The target was a DUF1652 domain-containing protein from Pseudomonas.

Target sequence: MAGYGLSSLEIKALLERVFLPDLCRCISRDNDNMDLTLISAEDPSVYVRVPGISLRSLDSSRAIADLVAQVKGLLVARKEAVGLDLPRKMKK

Starting minibinder sequence: HNGKEAEALESQSKYSPEIIEEINVQLKAVELSKSEKRQLRELKQLVIKYPESLMVLMAFAELYFKRNGVSEKKRKRMFRVFREAAQ

Predicted complex (target, then binder):
Amino acid sequence: MAGYGLSSLEIKALLERVFLPDLCRCISRDNDNMDLTLISAEDPSVYVRVPGISLRSLDSSRAIADLVAQVKGLLVARKEAVGLDLPRKMKK
Amino acid sequence: HNGKEAEALESQSKYSPEIIEEINVQLKAVELSKSEKRQLRELKQLVIKYPESLMVLMAFAELYFKRNGVSEKKRKRMFRVFREAAQ
């Protein structure tokens, strides 16, 4: 086998496992693209949504690892921007 | 096929064209700030103001990781997939 042999379903399952404990929701809207949402396990209101990820671009273990690092990095950045010591609205 | 790609792009472009232009203007203004520390603070505020803008989040993330020692080569690789998807 010359390339990475994972189906879109297998790629989705791998991504959902790799991001634990954060929740990864992968939705394939067509054969070529998926939307990925990574939701913080600590606070579900903190998340990153990345639409339009090309499934064809995920054709190697390196490409999948790069995507994982990219999405994890965006979640880290989101947490840094909004999750640290931000004023919370009073809940009554 | 093209309808599905247009739907994905529309999902990315939840903001009106007027707001997208305002975001671009504000991102350019950040580049004029005197220091990276100030730029980072300004980008953080933009992430909060425009939470659905991946463009803003990526700009903040790139500077954040630069200040945390991530090489330019690694940062370019980290965000290449998203830039291609946005095209």

All structures and binding effects described here were predicted computationally, not measured.

## Candidate 1

Under Y64N and R77D, the predicted interface became far weaker, with no reliable binding pose. Binder Tyr64 had packed against target Glu80, and binder Arg77 against target Asp66. The mutations removed a ring and put negative charge near an acid, and either could have been responsible. The starting design remained the parent sequence, which was replaced only when surpassed.

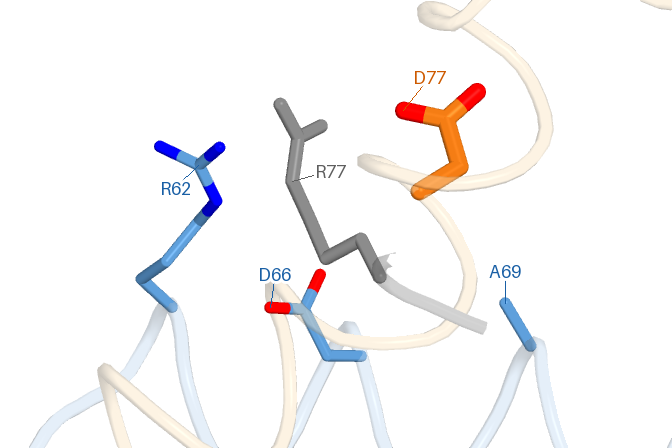
R77D overlaid on the earlier pose (old side chain gray, new orange), with target Arg62, Asp66 and Ala69 in blue. The close-ups each come from a single predicted structure, whose polar contacts are dashed; the text follows the consensus of the predictions, so the two can differ.

## Candidate 2

For the I48L/F82Y variant, computed affinity improved. Binder position 48 stayed peripheral, near target Ala81. The pose shifted: binder Phe82 had packed against target Val50, Gln70 and Leu74, whereas tyrosine only grazed Val50, Pro51 and Ile53. A new salt bridge between binder Arg77 and target Asp66 may have contributed. Both mutations were carried forward.

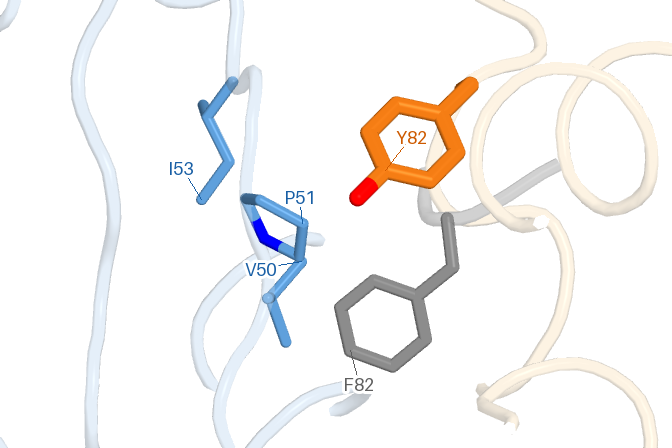
F82Y, with the old binder overlaid on the new pose, beside target Val50, Pro51 and Ile53.

## Candidate 3

The predicted outcome of Q12L, V56A and R83Y was a gain of affinity. Binder Gln12 had only brushed target Pro51 and Gly52, while leucine packed against the proline, plausibly a better match for its nonpolar ring. Binder positions 56 and 83 made no steady contacts, although indirect effects remained possible. All three mutations entered the parent sequence.

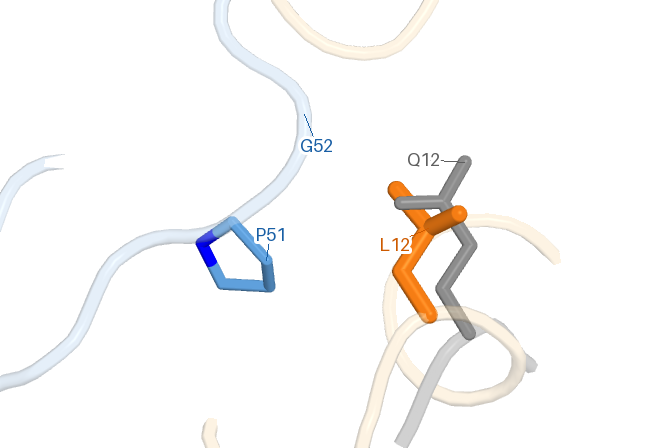
Q12L beside target Pro51 and Gly52.

## Candidate 4

With P51Q, Y64S and Y82L, modelled binding dropped sharply, leaving no dependable pose. The backbone of binder Pro51 had hydrogen-bonded to target Arg78, and the two tyrosines had lain against target Glu80, Val50, Gln70 and Leu74. A looser loop or lost aromatic packing could have explained the drop.

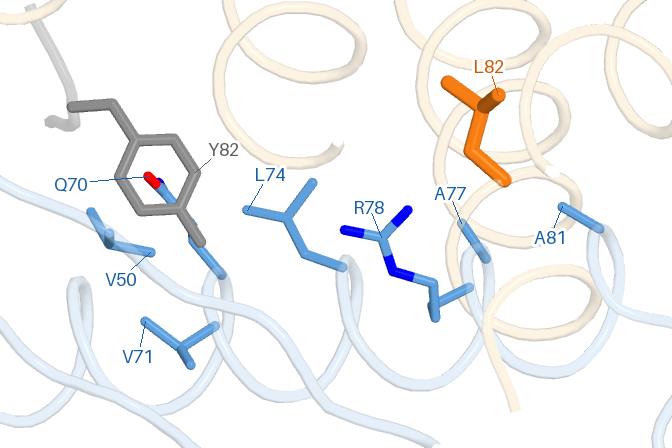
Y82L overlaid on the earlier pose, near target Val50, Gln70 and Leu74.

## Candidate 5

In the L54F/L57F/A61S/Y64P variant, the binder's predicted hold was far weaker and its placement uncertain. All four sites lay in binder helix 4, where Leu54 had contacted target Val50, and Leu57 had nestled among target Val48, Leu74, Ala77 and Arg78. Larger rings may have crowded these sites, and proline probably disrupted the helix.

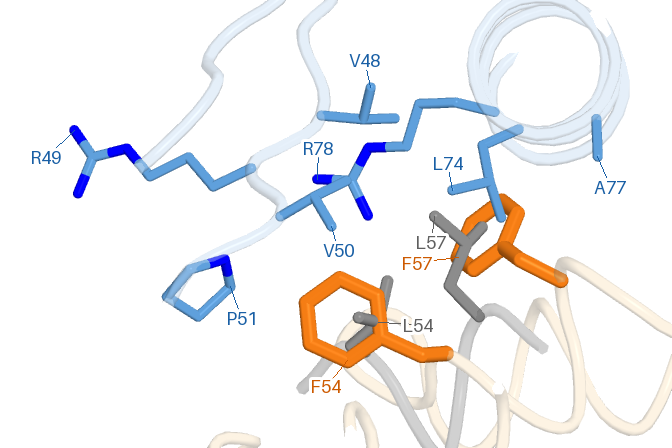
L57F and L54F near target Val48, Val50, Leu74 and Arg78.

## Candidate 6

The E52D/L54I/K66A/Y82L variant's affinity was estimated to be far below that of the parent sequence. Binder Asp52 kept the hydrogen bond to target Tyr47, and binder position 66 made no steady contact. However, binder Ile54 only skimmed target Val50, and binder Leu82 traded tyrosine's packing for a backbone hydrogen bond to target Gln70. Lost packing apparently outweighed a new salt bridge from binder Arg80 to target Asp66.

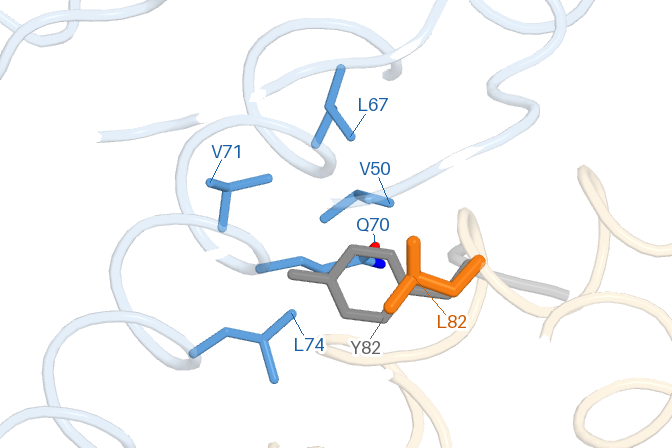
Y82L near target Val50, Gln70 and Leu74.

## Candidate 7

Under K44V, F60E and A86L, the modelled interface became much weaker and lacked a credible pose. Binder Phe60 had covered target Ala77, Glu80 and Ala81, the last also contacted by binder Lys44. Glutamate probably suited neither the nonpolar alanines nor the neighbouring acid, though its effect was not isolated.

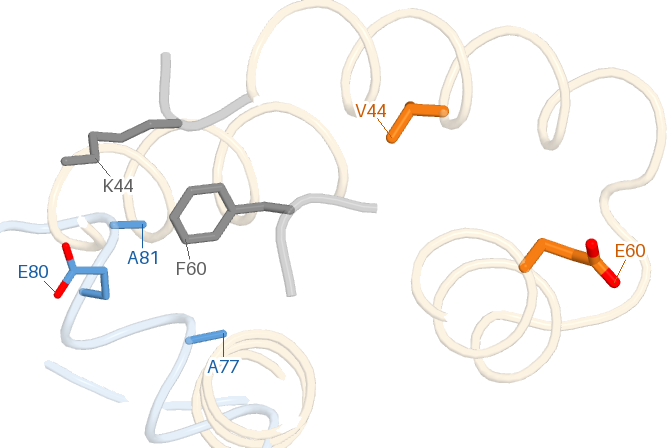
F60E and K44V overlaid on the earlier pose, beside target Ala77, Glu80 and Ala81.

## Candidate 8

For the L54R/F79R/V81F variant, predicted affinity declined steeply. Binder Arg54 still met target Val50, binder Arg79 still grazed target Gln70, and binder position 81 moved from target Asp66 and Leu67 to Gln70. These contacts did not readily explain the loss, although burying charge against valine may have been costly.

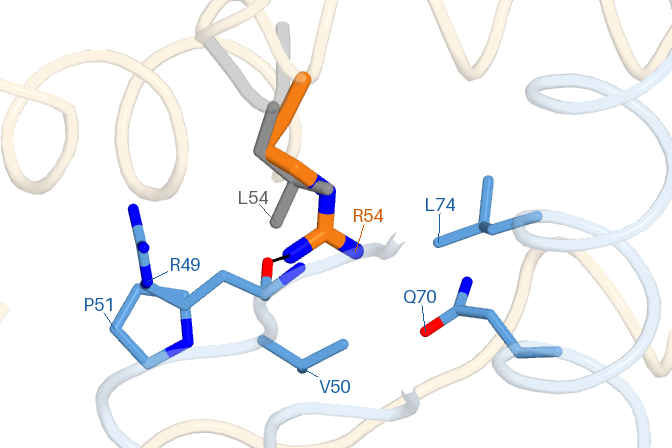
L54R near target Arg49, Val50 and Leu74.

## Candidate 9

H1N, G3N, L9Q and E84D gave a predicted gain of affinity. In binder helix 1, Leu9 had scarcely reached target Pro51, whereas glutamine packed against it and hydrogen-bonded to its backbone. Binder Leu12 also gained contact with target Arg29, and binder Met58 with target Leu74. The other mutated sites made no steady contacts, so the glutamine amide was a plausible but unproven cause. All four mutations were retained.

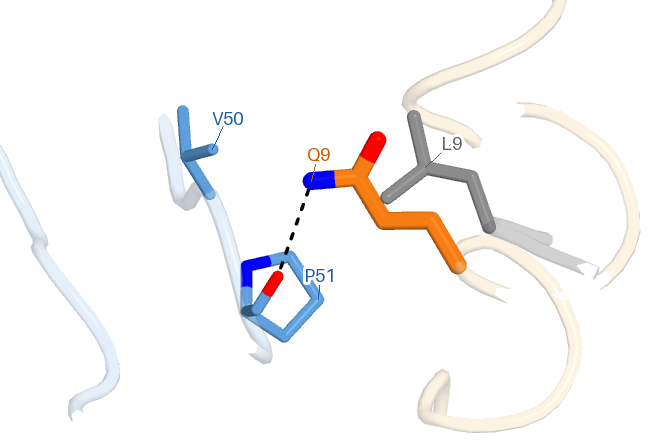
L9Q beside target Val50 and Pro51.

## Candidate 10

When L12V, L57F and F65N were tried, computed binding fell heavily and no clear pose emerged. Binder Leu12 had packed against target Arg29 and Pro51, and binder Phe65 against target Gly73 and Val76. Smaller replacements may have uncovered these surfaces, while binder Phe57 may again have been too bulky.

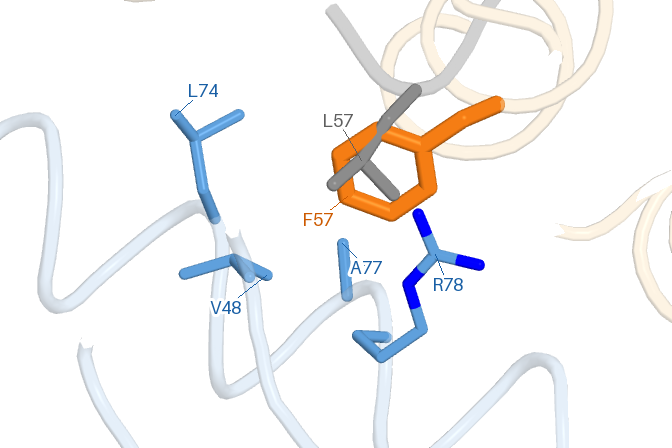
L57F among target Val48, Leu74, Ala77 and Arg78.

## Candidate 11

In the P51E/M58L/Y82N variant, the modelled hold was much weaker, without a trustworthy pose. Binder Met58 had contacted target Leu74, and binder Tyr82 by then rested on target Asp66, Leu67 and Gln70. Asparagine probably could not span that surface, and losing proline may have loosened the loop bonded to target Arg78.

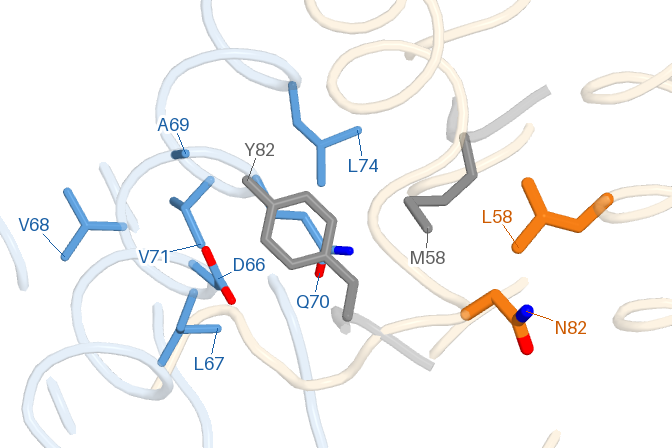
Y82N and M58L overlaid on the earlier pose, near target Asp66, Leu67, Gln70 and Leu74.

## Candidate 12

The Q9M/L48I/V81T variant's estimated affinity was lower than that of the parent sequence. Binder Met9, lacking a side-chain amide, lost the hydrogen bond and packing with target Pro51, while the other two sites remained marginal. The pose shifted, and binder Tyr82 left target Leu67 and Gln70. Either loss could have mattered.

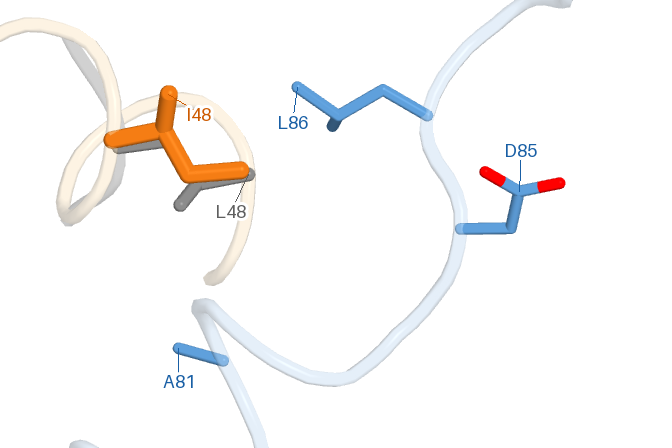
L48I beside target Ala81, Asp85 and Leu86.

## Candidate 13

Under F60N, D84Y and A86N, the computed interface weakened greatly and the binder could not be placed reliably. Of these binder residues, only Phe60 had made steady contacts, with target Ala77 and Ala81, again suggesting that this patch needed a nonpolar partner.

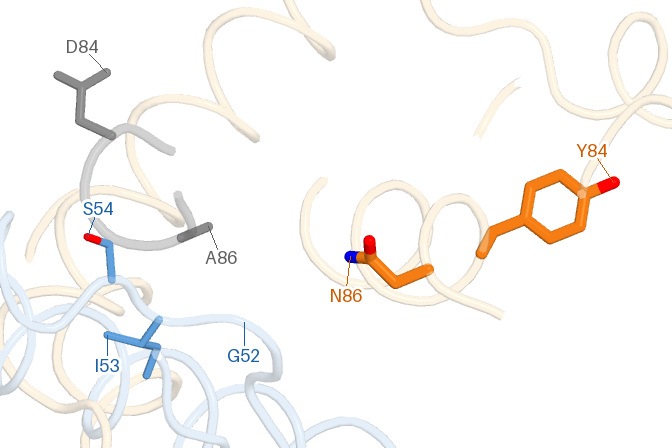
A86N and D84Y overlaid on the earlier pose, beside target Gly52, Ile53 and Ser54.

## Candidate 14

For the F65Y/A85N variant, modelled affinity declined. Binder Tyr65 kept contact with target Gly73 and hydrogen-bonded to its backbone, but lost phenylalanine's packing against target Val76. Binder Asn85 newly brushed target Ser54 and Ser57. The added hydrogen bond may not have repaid the lost hydrophobic contact.

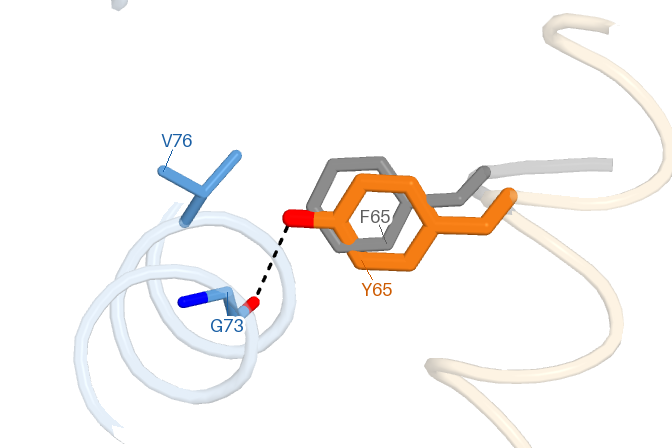
F65Y beside target Gly73 and Val76.

## Candidate 15

The prediction for Y82L and D84K was a loss of affinity. Binder Leu82 kept target Gln70 but exchanged Asp66 and Leu67 for Val50 and Leu74, while binder position 84 stayed out of contact. The binder also lost its Gln9 hydrogen bond and packing contacts at Leu12 and Met58, suggesting effects beyond the mutated helix.

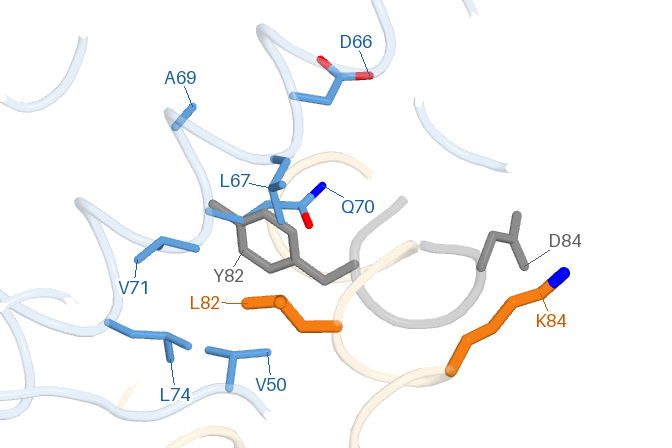
Y82L and D84K with target Val50, Asp66, Leu67, Gln70 and Leu74.

## Candidate 16

With L57Y, M58N and A61W, predicted binding dropped sharply and the pose was unresolved. Binder Leu57 and Met58 had both packed against target Leu74, which binder Ala61 had lightly touched. Two large rings and a polar amide probably fitted this close, nonpolar surface poorly.

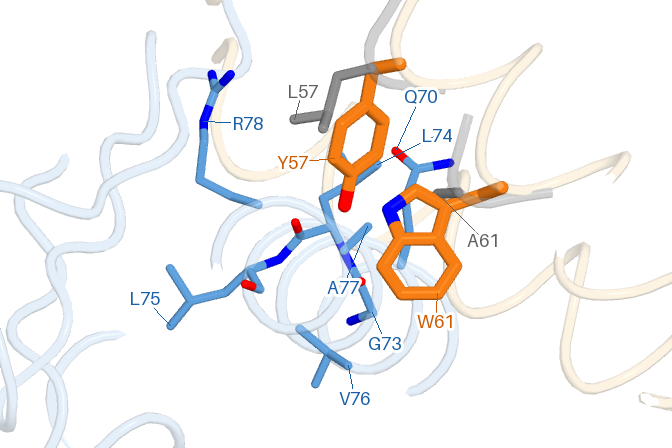
L57Y and A61W overlaid on the earlier pose, near target Gly73, Leu74, Ala77 and Arg78.

## Candidate 17

In the K44R/F60S variant, the binder's computed hold was far weaker. Binder Arg44 gained a hydrogen bond to the backbone of target Glu80, but binder Ser60 only grazed target Ala77, where phenylalanine had covered Ala77 and Ala81. The pose shifted, separating binder Leu12, Glu52 and Leu54 from target Arg29, Tyr47 and Val50, respectively. Loss of the ring was a likely contributor.

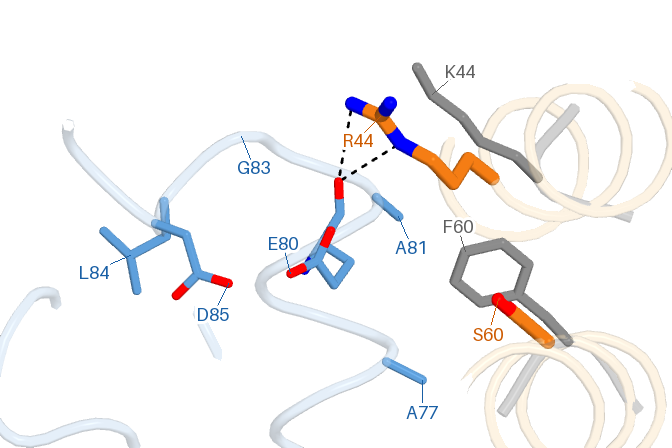
K44R and F60S near target Ala77, Glu80, Ala81 and Leu84.

## Candidate 18

The L57A/F65L/Y82F/A86Q variant's affinity was estimated to be much lower than that of the parent sequence, with no convincing pose. Binder Ala57 probably left a gap beside target Val48 and Leu74, and binder Leu65 lacked the flat ring that had covered target Gly73. Individual effects could not be separated.

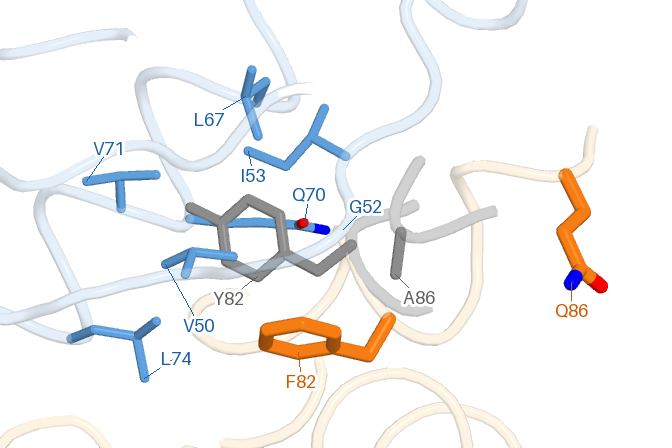
Y82F and A86Q near target Val50, Gly52, Leu67 and Gln70.

## Final design

Candidate 9 was the best overall, with a confidently modelled interface and far better predicted binding than the starting design. It carried H1N, G3N, L9Q, Q12L, I48L, V56A, F82Y, R83Y and E84D.

Final sequence: NNNKEAEAQESLSKYSPEIIEEINVQLKAVELSKSEKRQLRELKQLVLKYPESLMALMAFAELYFKRNGVSEKKRKRMFRVYYDAAQ

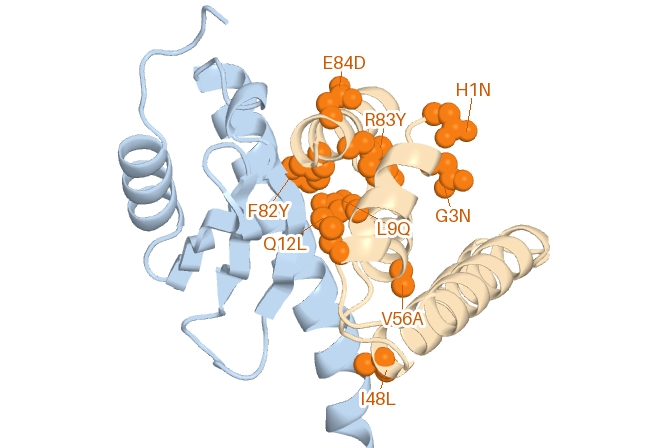
The final complex, with the target pale blue, the binder pale orange and side chains differing from the start as orange spheres.

Because mutations came in groups, preferences at single positions remained inferences. The predictions favored a hydrophobic face on binder helix 4: leucines at 54 and 57 and methionine at 58 against target Val48, Val50 and Leu74, phenylalanines at 60 and 65 over target Ala77, Ala81, Gly73 and Val76, and tyrosine at 64 against target Glu80.

Around this core, they favored binder Gln9 and Leu12 at target Pro51, binder Lys44 at target Ala81, the binder's Pro51–Glu52 loop hydrogen-bonded to target Arg78 and Tyr47, and binder Tyr82 along target Asp66, Leu67 and Gln70. They disfavored polar or charged replacements on the hydrophobic face, proline within helix 4, larger or smaller residues at binder position 57, and new polar contacts gained at the expense of packing.